Substitutions in a minibinder against ribosomal protein L22

The target is 50S ribosomal protein L22 from a Candidatus Bathyarchaeota archaeon.

Target sequence: MSMVELDASKLSGDALKELREFLEKKIGGVKESSGRITVENVSSTKLRKAARWFLSKKGLSKEYRVLSDNKKLVIKKRKK

Starting binder sequence: SEDEWEWIFDEPGLSKKQKRKAKRVGKRLVKKPDKRLQKVILRGKKEIGDDEQIKAMKRHFKKGDYVDVSMDVMDLLLADRKKFIKRLEKALQ

Backbone model:
Amino acid sequence: MSMVELDASKLSGDALKELREFLEKKIGGVKESSGRITVENVSSTKLRKAARWFLSKKGLSKEYRVLSDNKKLVIKKRKK
Amino acid sequence: SEDEWEWIFDEPGLSKKQKRKAKRVGKRLVKKPDKRLQKVILRGKKEIGDDEQIKAMKRHFKKGDYVDVSMDVMDLLLADRKKFIKRLEKALQ
């Protein structure tokens, strides 16, 4: 069983909902609780790519970035 | 495979030139490790407040994980910090 966690709790509720729906459509096997998204049968690299592509498509990539450590992913706001 | 490079560099927020630069950095760090270039990238991450990522990035360098390294570099290019970009270009010469 290959599951990857993505902490998207820093996104607005609307952006989080859109991200979850995008990942379900693109990959499938998506669960979400309290802003933590878990996706089945995907590599952390593919999930990081998909999440980053989503942020760019929604115009959020200048405000947020997807960080990776040991197959754990987190969306964090860029600091100024 | 070389085709895997195309999908990791499909980033709408970067120019074509920036995407080529990120690909070049990724290849250089994986195939022929370059400690000077690694230090530039680590400093860039620290400058944008990603101190918690330093250990993770060192792990990416050591494992030769060029996809994660390339994504880290693309995050820095998206931040568009002049000091980082200048240091990166000098290190690539």

Every structure and every effect on binding described here is a computed prediction, not a measurement.

1. The first variant of the binder carries D68→Y + D72→I. The predicted verdict is a large loss. Both aspartates sit in helix 5 and form salt bridges with target R48, which neither tyrosine nor isoleucine can do. The variant cannot be placed reliably on the target, plausibly because that arginine loses two acidic partners at once. The starting design stays.

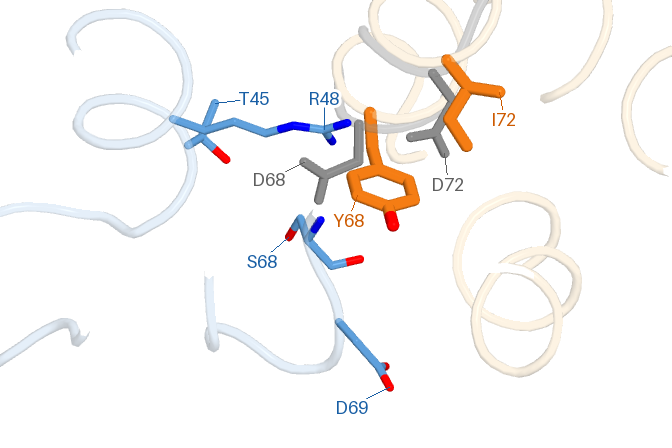
D68→Y + D72→I overlaid on the earlier pose, with old side chains in gray, new ones in orange and target T45, R48, S68 and D69 in blue. Throughout, dashed lines are the polar contacts of just the one model drawn; the discussion ignores those that don't recur across predictions.

2. One would expect D10→N + D72→E to bind more weakly than the starting design. Binder loop residue D10 has a backbone hydrogen bond with target K49, and D72 pairs with target R48. One substitution removes a charge and the other lengthens an acid, but without a dependable structure of the variant, the cause stays open. Neither is kept.

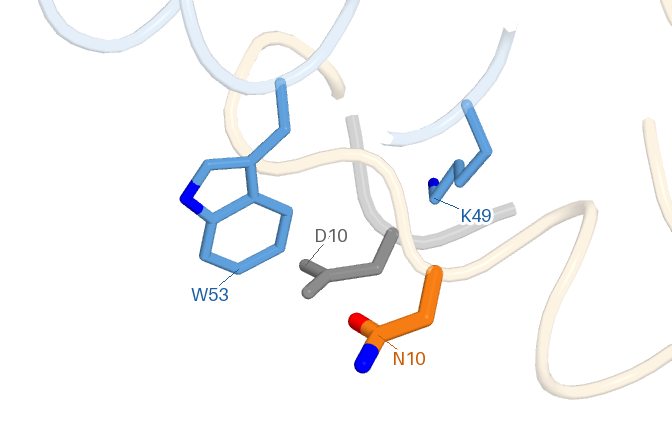
D10→N beside target K49 and W53.

3. R43→K + K55→D makes the binder better in the prediction. These positions, in helices 3 and 4, have no lasting contact with the target before or after, and binder A56 loses its packing against target D69. The contacts do not explain the gain, though a less positive binder may suit a site so rich in lysine and arginine. Both substitutions are carried forward.

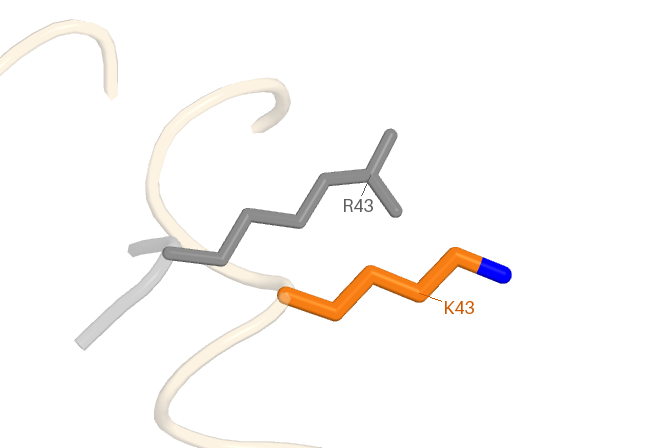
R43→K, with no target residue near enough to show.

4. If D10→N + E11→M were made, binding is predicted to be severely compromised. Binder N10 rests against target W53 in place of the backbone hydrogen bond to K49. In the same loop, M11 lies against target R52 and W53, giving up the glutamate's salt bridge to R52 and hydrogen bond to S56. Binder H60 and M74 also lose contacts. Packing seems a poor replacement for these polar interactions, and the variant is dropped.

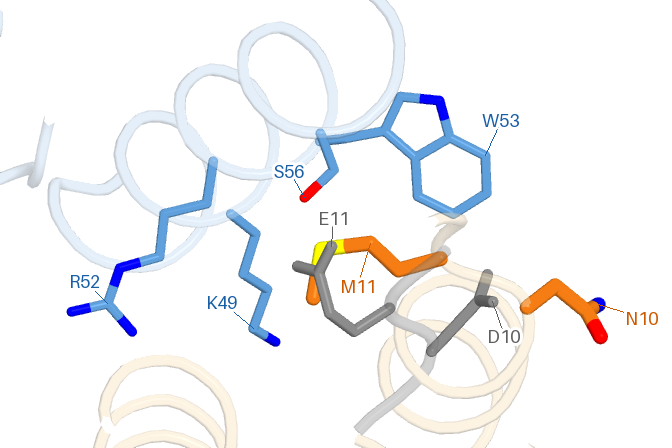
D10→N + E11→M with target K49, R52, W53 and S56.

5. As modelled, E11→M + M71→D may well bind far less tightly than the best design so far. No trustworthy pose emerges. Besides removing the charge of binder E11, it replaces the helix 5 methionine that lies against target R48, K49 and R52. An acid might look attractive there, but those side chains have long hydrocarbon stems that methionine probably covers better. The two effects cannot be separated, and both substitutions are discarded.

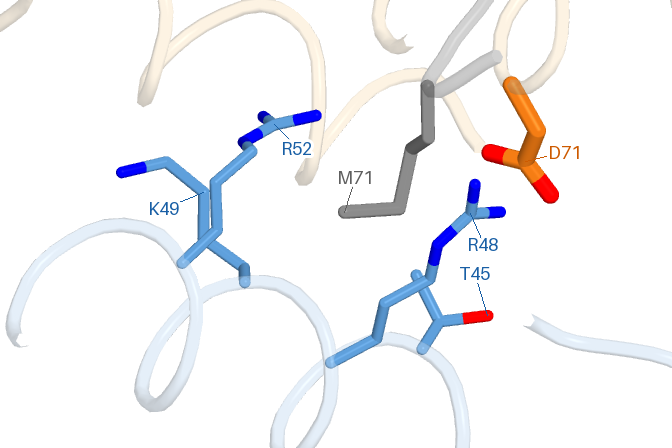
M71→D overlaid on the earlier pose, with target T45, R48, K49 and R52.

6. Next comes W7→E + D68→Y + D80→Q. The computed verdict is a large loss, with no well-defined complex. In helix 1, binder W7 had offered a broad ring to target K46 and K49, while D68 paired with target R48. Binder loop residue D80 had no stable contact, so the other two substitutions are the likelier causes. None is retained.

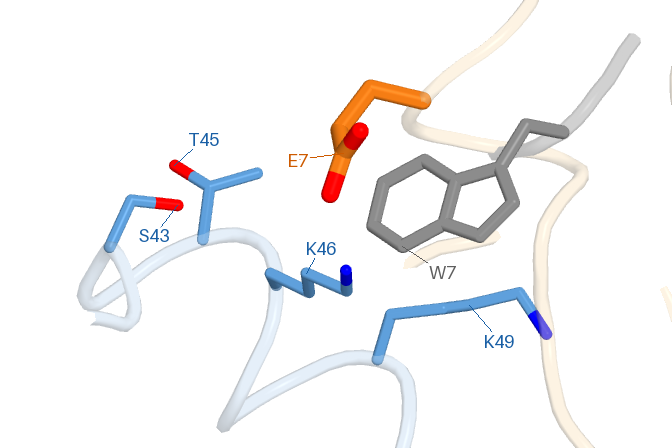
W7→E overlaid on the earlier pose, with target T45, K46 and K49.

7. One would expect D50→A + M74→L to bind much more weakly than the best design so far. Binder loop residue D50 forms a salt bridge with target R65 and leans on K79, whereas alanine only grazes R65. In helix 5, the branched leucine hardly reaches target R52, where methionine had packed. Binder A56 regains target D69, but E52 slips off target L67. Either shortened side chain could be responsible, and neither is kept.

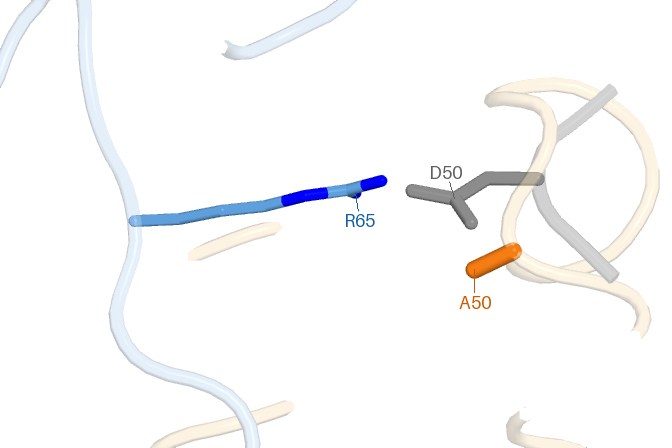
D50→A near target R65, with the old binder overlaid on the new pose.

8. W7→N + D68→E + A79→S leaves predicted binding about the same. Binder N7 only brushes target K49, but E68 preserves the salt bridge to target R48 and adds hydrogen bonds to T45 and S68. Position 79 in helix 5 remains at the fringe of target R78. Binder E4 now packs against target W53, and binder W5 against target K26 and A50. These additions may offset the missing tryptophan. The best design so far is unchanged.

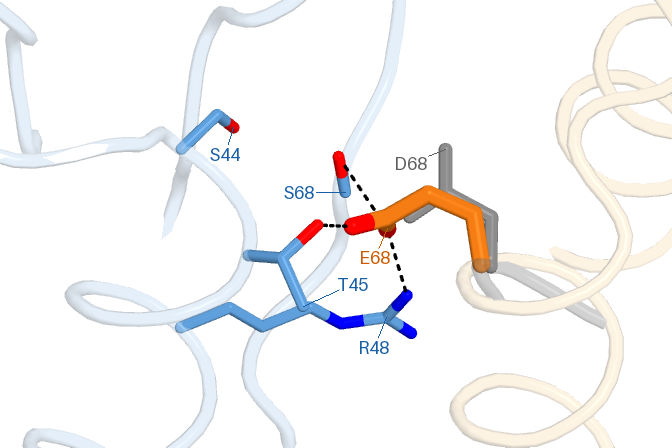
D68→E with target S44, T45, R48 and S68.

9. With I8→Y + Q53→M + D68→E, binding would be expected to suffer badly. Binder I8 in helix 1 lightly touches target K49 and R52, and Q53 in helix 4 lightly touches target R48, R65 and L67. The variant's placement is uncertain, and it is set aside. Since E68 was tolerated in variant 8, suspicion falls on the bulky tyrosine or the loss of the polar glutamine.

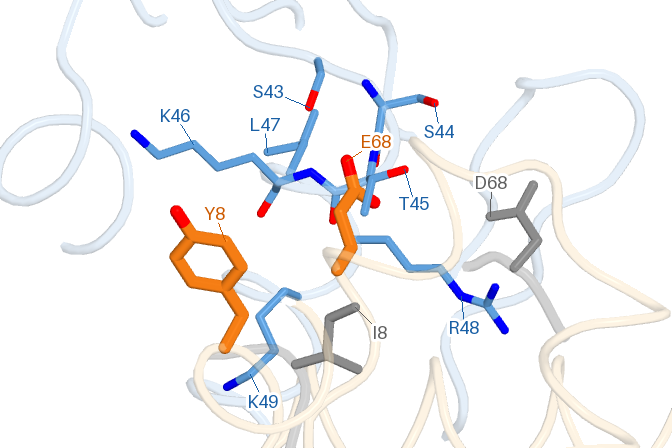
I8→Y + D68→E overlaid on the earlier pose, with target residues including T45, R48 and K49.

10. In the prediction, Q53→H + A56→L + D68→L binds far less tightly than the best design so far, and finds no convincing pose. Leucine at binder position 68 cannot form the salt bridge to target R48. In helix 4, a histidine ring near target L67 and a larger side chain near target S68 might also crowd the interface. All three are dropped.

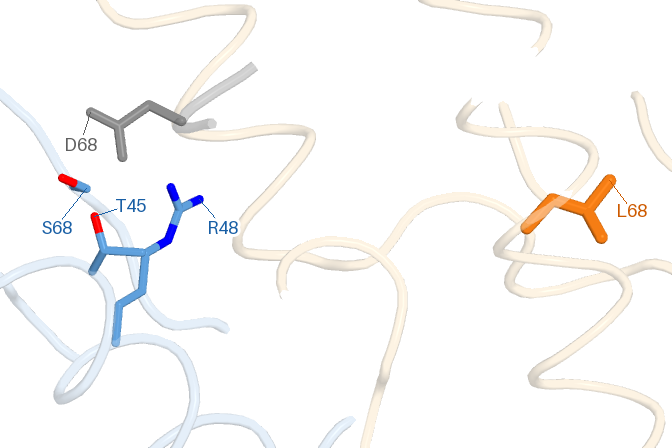
D68→L overlaid on the earlier pose, with target T45, R48 and S68.

11. This variant combines E11→H + R59→N. The predicted verdict is a large loss. Binder E11 gives up its bonds to target R52 and S56, and R59 in helix 4 gives up its salt bridge to target D69, leaving only glancing contacts. Binder P12 also loses its packing against target S56, and D75 its backbone hydrogen bond to target R78. Removing two matched charge pairs is the likely cost, and the variant is not kept.

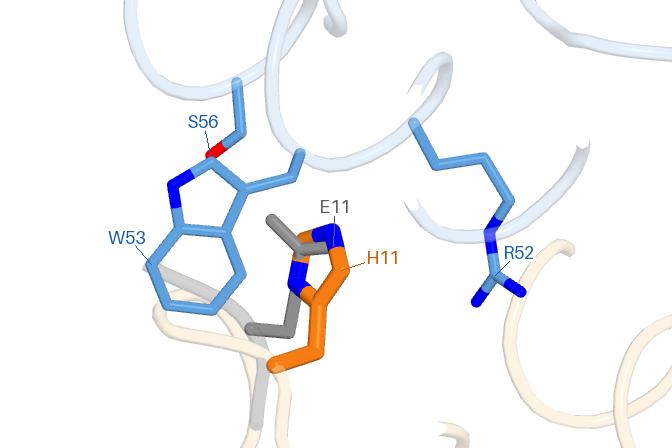
E11→H with target R52, W53 and S56.

12. One would expect E11→D + D50→I to bind more weakly than the best design so far. The shorter binder D11 still pairs with target R52 but no longer bonds to S56. Binder I50 settles against target L67 instead of pairing with R65, and binder W7, E52 and H60 each lose a contact. Reach at position 11, charge at position 50, or both may matter. Neither substitution goes forward.

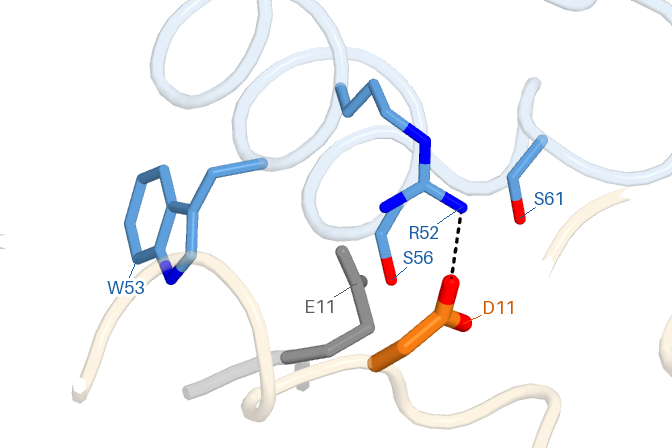
E11→D with target R52, W53, S56 and S61.

13. P12→V + D68→Y makes computed binding much worse, and the complex is poorly defined. Binder P12 had nestled against target W53 and S56, and its ring may also hold the loop in shape. Tyrosine again removes a salt bridge to target R48, although D68→Y has not been tested alone. The variant is discarded.

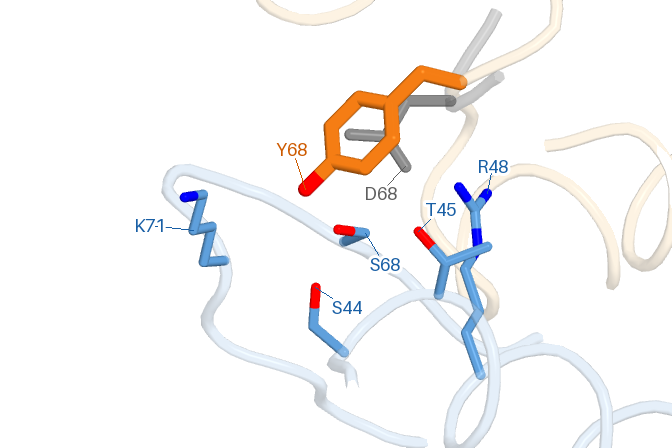
D68→Y overlaid on the earlier pose, with target T45, R48, S68 and K71.

14. If L42→E + I54→F were made, binding is predicted to improve greatly. Neither position, in helices 3 and 4, contacts the target consistently before or after. Binder E11 gains packing against target R52, and A56 against target D69. Meanwhile binder V67 and M74 lose packing, and D68 loses its salt bridge to target R48. These exchanges do not readily explain the gain, which may come from added negative charge or altered packing within the binder. Both substitutions are carried forward.

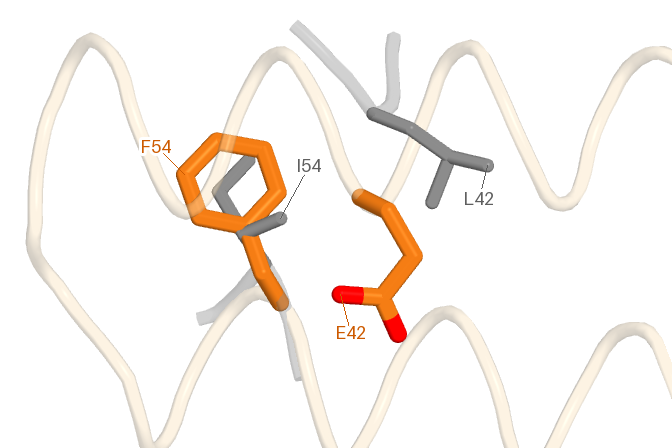
L42→E + I54→F, with no target residue near enough to show.

15. As modelled, K21→A + K45→L may well bind less tightly than the best design so far. These positions in helices 2 and 3 have no persistent target contact in either form. Binder D68 recovers its salt bridge to target R48, but binder R81 loses hydrogen bonds to the backbone of target K79 and K80. The effect is presumably indirect, and suggests that removing positive charge does not always help. Both lysines stay.

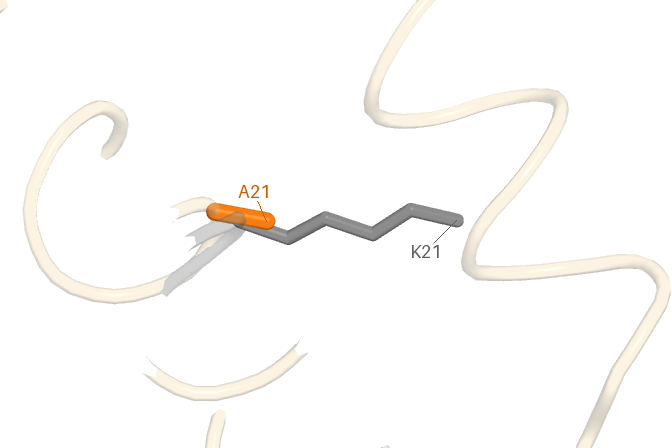
K21→A, with no target residue near enough to show.

16. The next variant carries D34→K + K58→M + V73→I. The computed verdict is a gain. These positions, in helices 3, 4 and 5, do not engage the target steadily before or after. Elsewhere, binder E11 recovers a salt bridge to target R52, E52 adds one to target R65, and G13 gains a backbone hydrogen bond to target K62. The binder may seat itself a little differently, though no single substitution can be credited. All three are kept.

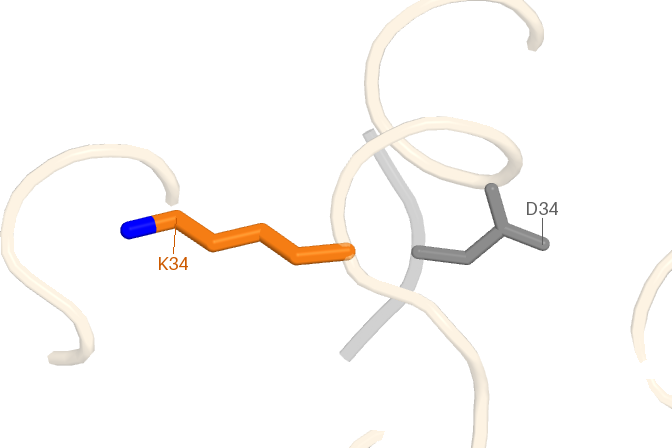
D34→K, with no target residue near enough to show.

The best design overall is variant 16, which carries D34→K + L42→E + R43→K + I54→F + K55→D + K58→M + V73→I and is predicted to bind far better than the starting design.

Final binder sequence: SEDEWEWIFDEPGLSKKQKRKAKRVGKRLVKKPKKRLQKVIEKGKKEIGDDEQFDAMMRHFKKGDYVDVSMDIMDLLLADRKKFIKRLEKALQ

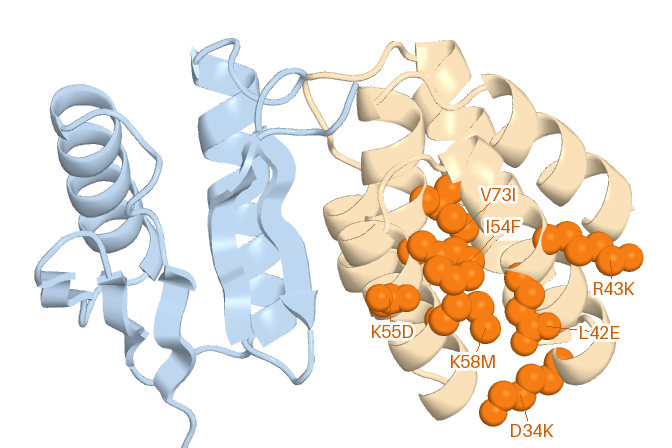
The final complex, with the target in pale blue, the binder in pale orange and side chains that differ from the start as orange spheres.

Against this largely basic site, the predictions favor well-placed acids. Binder E11 pairs with target R52 and reaches S56, binder D50 and E52 meet target R65, and binder D72 and D75 meet target R48, with D75 also bridging to R52 and R78. Binder R59 supplies the opposite charge for target D69. Position 68 appears to accept aspartate or glutamate, and in the final design its partners are target T45 and K71. Among these charges, binder W7, P12 and M71 provide nonpolar surface for target W53 and the stems of the target's lysines and arginines.

The predictions disfavor variants that replace the interface acids with uncharged residues or put an acid at position 71, although every substitution was tested alongside others. All the predicted gains come from positions without steady target contact, so the favored approach is to preserve the contacting side chains and vary the helices that support them.